Researcher: The target is an arsenate reductase from Methanomicrobiales, possibly just one domain.

Target sequence: MKQKVLFIGTNNAARTQMAEGYLRARYGDRYEACSAGIAPTALDPLAARMMGEIGVDISKQRAKDLALFDGKEMDYVVVLCAGGVCPMFPWAKETIHVDFPDPGRATGTPDKVMAAYRRSRDAVTAWLDGRFGVK

Starting minibinder: GLSLEEIFQKLLDLMEKLYKEGKISRKNIRKGNEVTKEEVKNTDEETQEKAGEHFEKVKEDRSGPNSKLKEEFDEAVEEYNEEFRRENQ

In silico complex, binder last:
Amino acid sequence: MKQKVLFIGTNNAARTQMAEGYLRARYGDRYEACSAGIAPTALDPLAARMMGEIGVDISKQRAKDLALFDGKEMDYVVVLCAGGVCPMFPWAKETIHVDFPDPGRATGTPDKVMAAYRRSRDAVTAWLDGRFGVK
Amino acid sequence: GLSLEEIFQKLLDLMEKLYKEGKISRKNIRKGNEVTKEEVKNTDEETQEKAGEHFEKVKEDRSGPNSKLKEEFDEAVEEYNEEFRRENQ
Repeated sequence: MKQKVLFIGTNNAARTQMAEGYLRARYGDRYEACSAGIAPTALDPLAARMMGEIGVDISKQRAKDLALFDGKEMDYVVVLCAGGVCPMFPWAKETIHVDFPDPGRATGTPDKVMAAYRRSRDAVTAWLDGRFGVK
Repeated sequence: GLSLEEIFQKLLDLMEKLYKEGKISRKNIRKGNEVTKEEVKNTDEETQEKAGEHFEKVKEDRSGPNSKLKEEFDEAVEEYNEEFRRENQ
């Protein structure tokens, strides 16, 4: 039976969506991935583009309210609150806090913004490989 | 000391502890996360005084507890409210 992993962030727009998509695409044989935000907005199209560059299609994913997961037990909860206030989710067997830069705050030329999204993607995916990819 | 965000996080941590000890309900967790949502939305806006009021509602729902943990919670709420008032003068 697959282990359940919930990625929690603020807006469930970029980092948590990339994490959900990557874990599902690369390690979906062992993990059931989902994601949510305390203040959900919408899937960030630049995040979807960056995942597309590495062969992961997240275009059908959507931002979800954390309240939808109230009381649902998870094997792992990964909280990406990046130096802000982290919401409560006491229904996890293990809670992991990890800090990735928010690419949605990047400014500058289009190339600089895209580079920030790639850096965020690469940090997220490398961390997931290290944490969940080892057999 | 502690920043407003750090005090707020301490309150959330205490709420989780109370929940795991069976002292408060899932409804209290939901209410605390509603306050967290408002804090996140209000970072750019007016309006951290409303967060203090929301914690009074959560505090009222926390009945019959371990007296030491209740004291810690009440002290943290008071510290949060004092720091909130200072930052909004």

Where is the site?

Modeller: Mostly on target loops: the largely hydrophobic stretch from V85 to W91, plus I38 and D65. The binder's first two helices lie against it. Structures and binding effects here all come from computation, not experiment.

Researcher: Each candidate makes swaps in the working design, our best binder so far. Is binding gained or reduced with Y19H and R30H?

Modeller: Greatly reduced, by prediction. Y19 lies against target P90 and W91, hydrogen-bonding to the latter, while R30 only grazes target D70. The variant has no reliable placement, so its contacts are unknown and neither swap can be singled out.

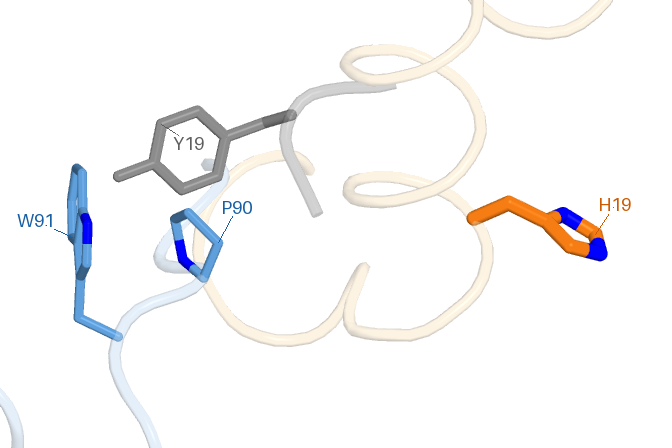
Y19H overlaid on the earlier pose near target P90 and W91, with the old side chain gray, the new orange and target residues blue. These views use one predicted model apiece and draw its polar contacts as dashes; the text follows the consensus of the predictions, so the two can differ.

Researcher: Label Y19F with K37F as gain, loss or neutral.

Modeller: A large predicted loss, with no dependable pose. Phenylalanine lacks both Y19's hydroxyl and the charge that pairs K37 with target D65. Either omission could matter.

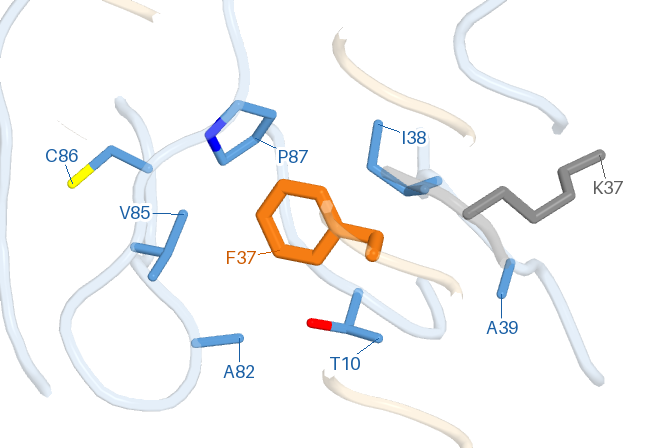
K37F near target I38, A39 and V85.

Researcher: Would L12I with R26D improve our hit?

Modeller: No, a major predicted setback, and the placement is uncertain. L12 rests on target M88, and R26 on target W91. Isoleucine branches closer to the backbone, while aspartate is short and reverses the charge, so both contacts may suffer.

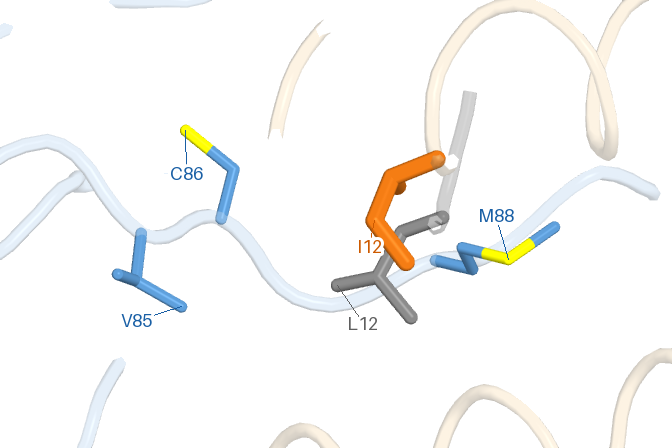
L12I beside target V85, C86 and M88.

Researcher: Does Y19M alone compromise binding?

Modeller: Yes, severely in the model, which finds no convincing pose. Methionine has neither ring nor hydroxyl, suggesting that target P90 and W91 favor a flat partner that can hydrogen-bond.

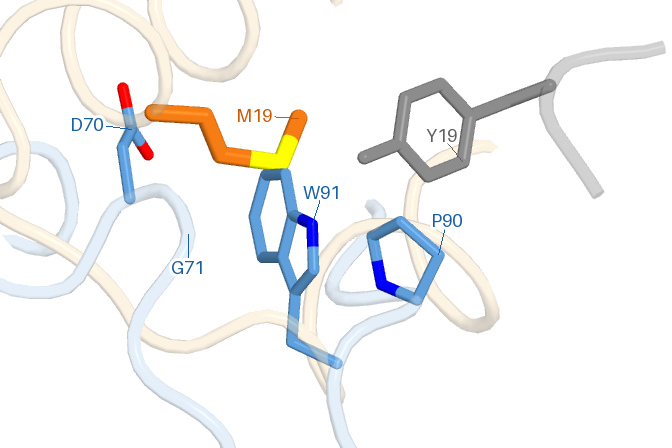
Y19M overlaid on the earlier pose near target P90 and W91.

Researcher: Is binding gained or reduced with L12M, M15F, E16L and R30N?

Modeller: Predicted binding drops sharply, leaving no trustworthy pose. L12, M15 and E16 all surround target M88, and reshaping them together may spoil that fit. R30's contact is marginal.

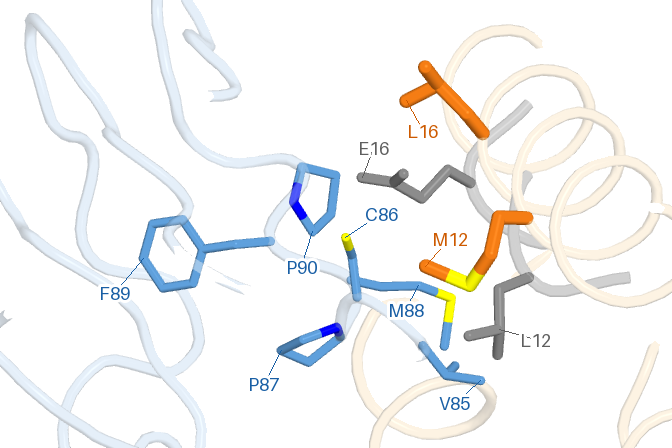
E16L and L12M overlaid on the earlier pose near target M88 and P90.

Researcher: How would you label Q9T, G32A, T36Q and V40F together?

Modeller: A heavy computed loss, with placement unresolved. Shorter threonine may miss Q9's hydrogen bond to the target's C86 backbone. The other swaps add bulk facing target M88, V85 and I38.

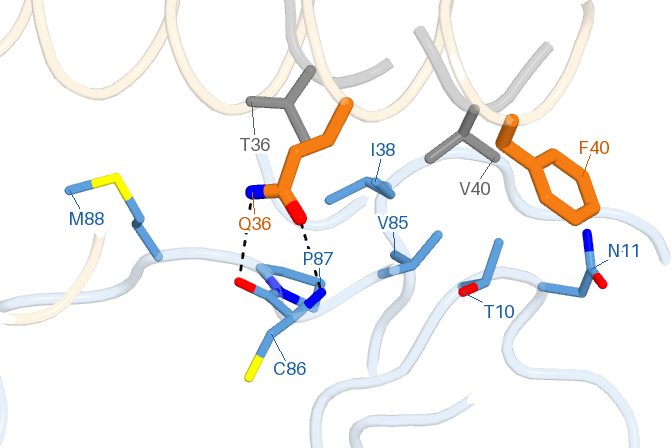
T36Q and V40F near target T10, I38 and V85.

Researcher: Would Q9R, L12V, R30N and K37F be an improvement?

Modeller: No, a big predicted setback, without a credible pose. The swaps alter the binder's partners for target C86, M88 and D65 at once, so the cause is unclear.

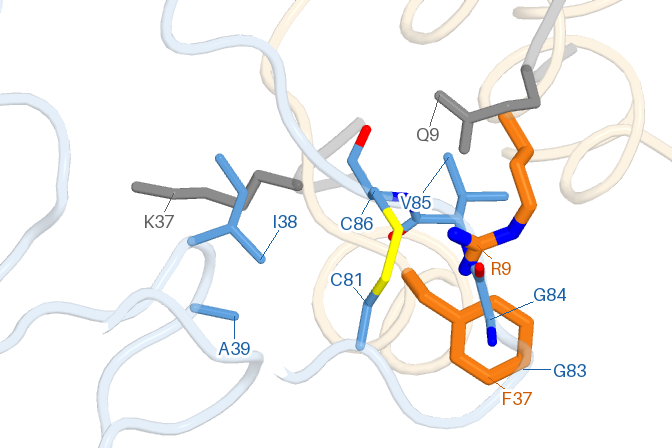
K37F and Q9R overlaid on the earlier pose near target I38 and C86.

Researcher: Does E5Y with I29L compromise binding?

Modeller: No, it's a large predicted improvement and becomes the working design. E5 touches target V85; Y5 also reaches G84 and hydrogen-bonds to V85's backbone. L29 keeps I29's contacts with target M88, P90 and W91. The pose shifts, and binder R30 gains a salt bridge to target D70. Tyrosine's added contacts may help, but neither swap is isolated.

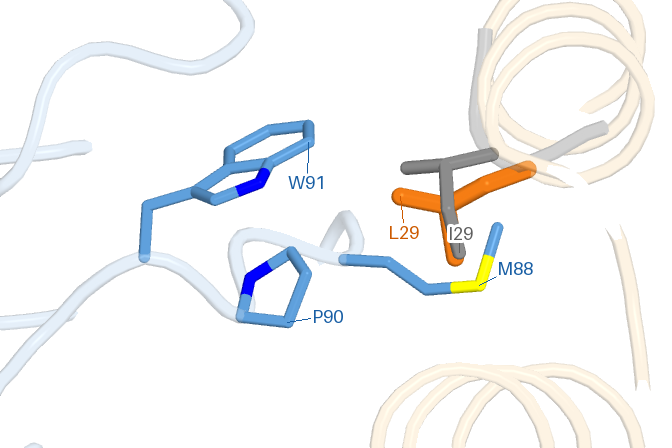
I29L against target M88, P90 and W91.

Researcher: Is binding gained or reduced with K20W?

Modeller: Much reduced in the prediction, with no settled pose. Flexible K20 lies against target P90, where a bulky, rigid indole may not fit.

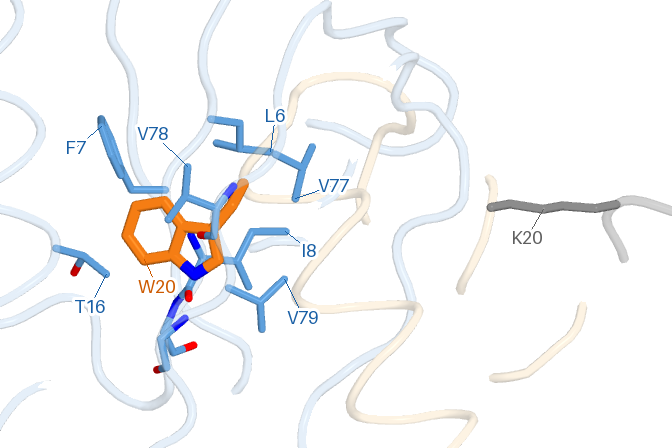
K20W overlaid on the earlier pose, with target residues including F7, I8 and V78.

Researcher: Is Q9M a gain, a loss or neutral?

Modeller: A steep predicted loss, and the binder can't be placed reliably. Methionine is similar in size but lacks the amide, so the hydrogen bond to the target's C86 backbone probably matters.

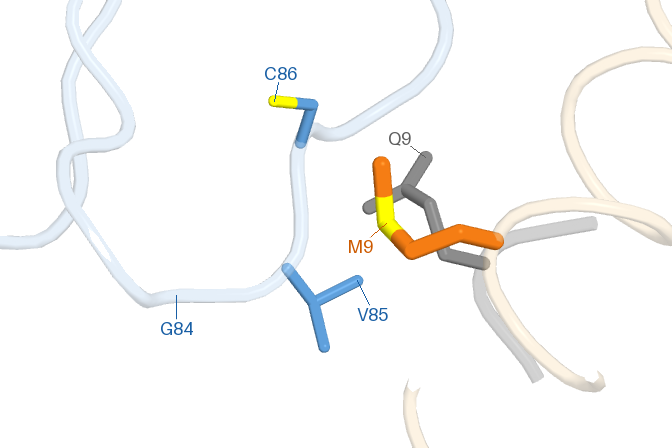
Q9M overlaid on the earlier pose near target G84, V85 and C86.

Researcher: Would L29I, Q48R, R62Y and N66D improve our hit?

Modeller: Yes, a predicted improvement, and all carry forward. The restored I29 touches the same target residues as leucine. Binder positions 48, in the third helix, and 62 and 66, in a loop, make no lasting target contact before or after. Binder R30 loses its salt bridge, so the contacts don't explain the gain.

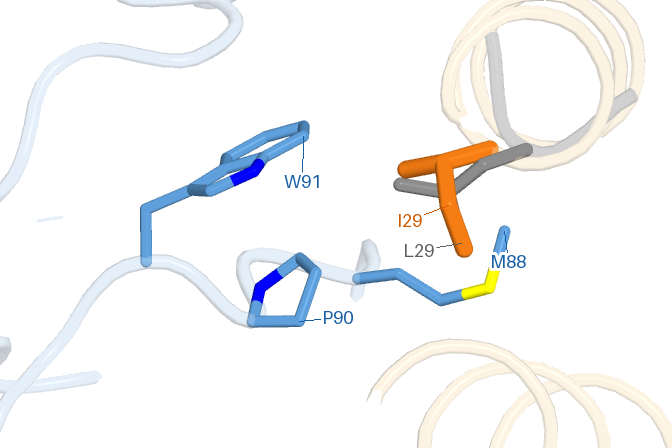
L29I against target M88, P90 and W91.

Researcher: Does L12M with N33K compromise binding?

Modeller: Yes, badly by prediction, and the pose is uncertain. Both positions meet target M88, and N33 also touches I38 and hydrogen-bonds to M88's backbone. A long, charged lysine may not reproduce that geometry, though L12M could contribute.

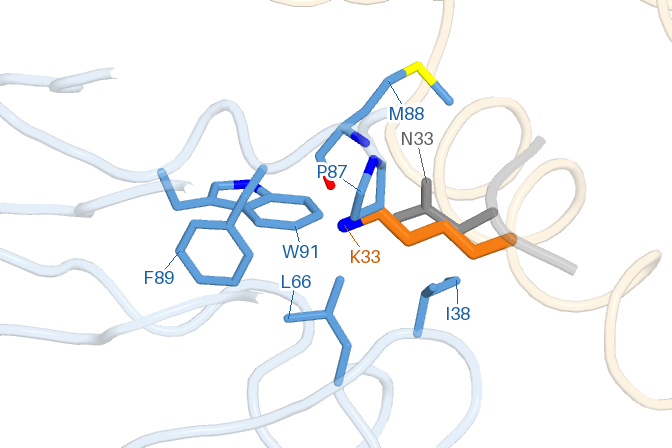
N33K overlaid on the earlier pose near target I38 and M88.

Researcher: Is binding gained or reduced with L12W, N33Y, T36F and K37V?

Modeller: Strongly reduced in the model, with no firm placement. The aromatics may crowd target M88 and V85, and valine cannot form a salt bridge with target D65.

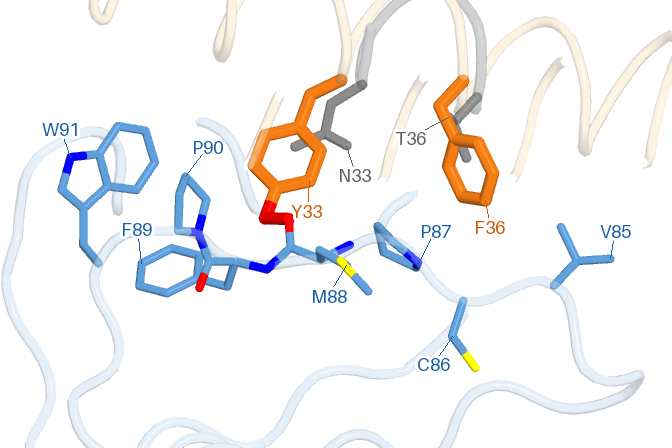
N33Y and T36F near target V85, P87 and M88.

Researcher: What label fits Y19F, K20N, N33L and K41R?

Modeller: A large computed loss, lacking a dependable pose. Y19F and N33L remove groups that hydrogen-bond to target W91 and M88, a plausible cause. The others change side chains touching target P90 and A39.

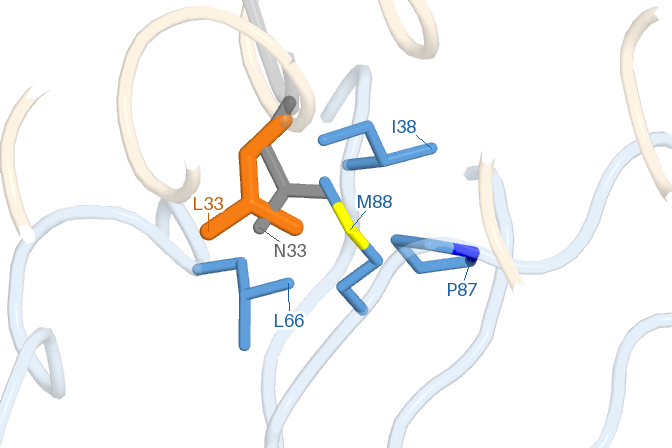
N33L overlaid on the earlier pose near target I38 and M88.

Researcher: Would Y5T improve on the working design?

Modeller: Yes, it's predicted to, and it's kept. Y5 at this stage touches target V85 and hydrogen-bonds to G84's backbone, whereas T5 merely brushes V85. The contacts don't explain this gain, but the ring appears dispensable.

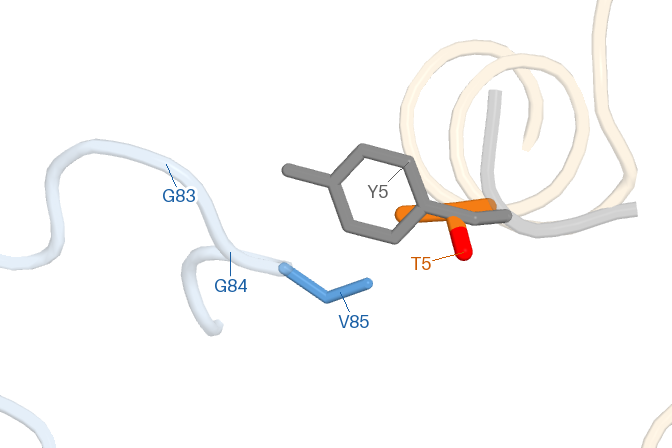
Y5T near target G83, G84 and V85.

Researcher: Does K37E compromise binding?

Modeller: Yes, greatly, by prediction. K37 lies along target I38 and pairs with D65; E37 holds no stable contact, probably repelled by that aspartate. The pose shifts, and binder N33, T36 and V40 lose contact with target I38, P87 and T10, respectively.

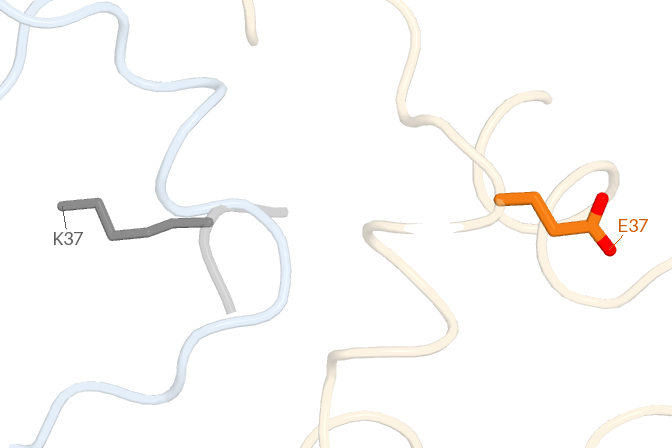
K37E with the old binder overlaid on the new pose and no target residue near enough to draw.

Researcher: Is binding gained or reduced with G32K and K37I?

Modeller: Sharply reduced in the prediction, with the pose in doubt. Lysine adds bulk where G32 skims target M88, and isoleucine lacks the charge for target D65.

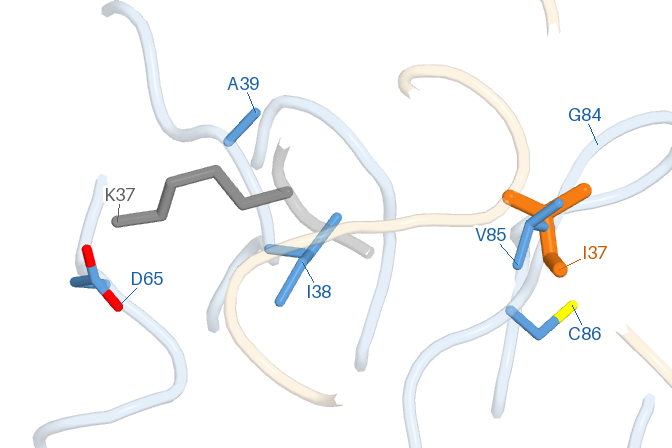
K37I overlaid on the earlier pose near target I38, A39 and D65.

Researcher: Label K37M as gain, loss or neutral.

Modeller: A predicted loss. Methionine keeps contact with target I38 and adds A39, but gives up the D65 salt bridge. Binder E16 also loses a hydrogen bond to the target's F89 backbone, and R26 its contact with target D70. With K37E, this suggests positive charge beats neutral, which beats negative.

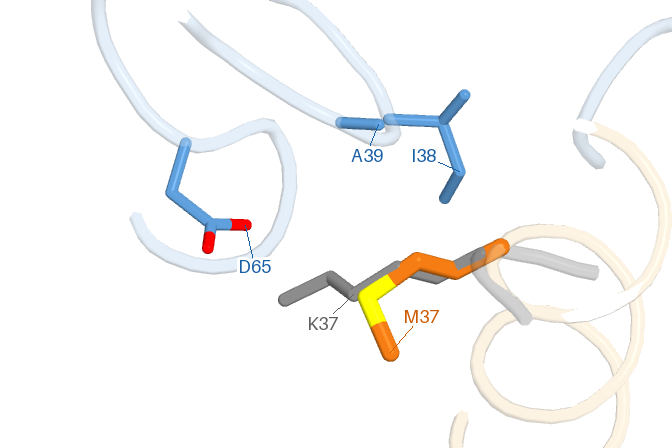
K37M near target I38, A39 and D65.

Researcher: Would G32I improve our hit?

Modeller: No, a major predicted setback. Like glycine, isoleucine only grazes target M88. Binder R30 regains its salt bridge to target D70, but E16 loses its bond to target F89, and N33 and T36 lose packing against target M88 and V85. The bulk may disturb how the second helix sits.

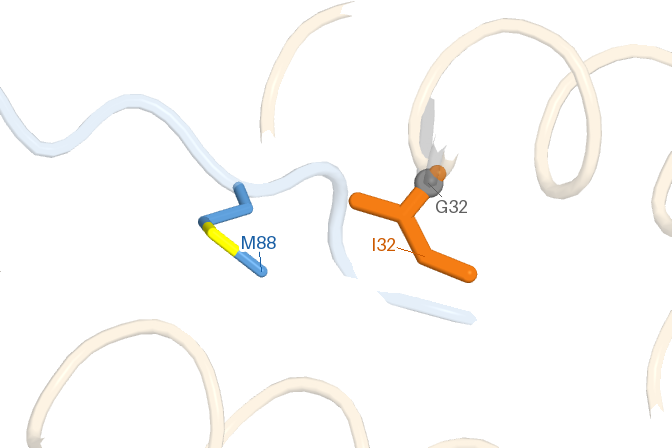
G32I beside target M88.

Researcher: Which design is best overall?

Modeller: The Y5T candidate, carrying E5T, Q48R, R62Y and N66D relative to the start. Its predicted binding is far better, and its modelled interface is confident.

Final sequence: GLSLTEIFQKLLDLMEKLYKEGKISRKNIRKGNEVTKEEVKNTDEETREKAGEHFEKVKEDYSGPDSKLKEEFDEAVEEYNEEFRRENQ

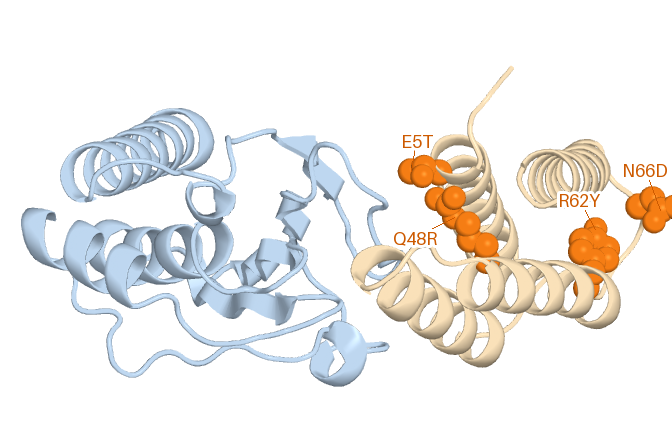
The final complex, target pale blue and binder pale orange, with side chains that differ from the start as orange spheres.

Researcher: What does this target want from a binder?

Modeller: The predictions favor hydrophobic side chains around the target's V85 to W91 loop, from binder F8, L12, M15 and I29, together with well-placed polar groups. Single swaps support an amide at binder 9 for the target's C86 backbone, tyrosine at 19 for target P90 and W91, lysine at 20 against target P90, and a positive charge at 37 for target D65. Binder N33 and E16 also hydrogen-bond to that loop's backbone, though neither is changed alone. At binder 5, small threonine is preferred to tyrosine. The predictions disfavor bulk at binder 20 or 32, an acid at 37, and trading the polar anchors for purely hydrophobic side chains.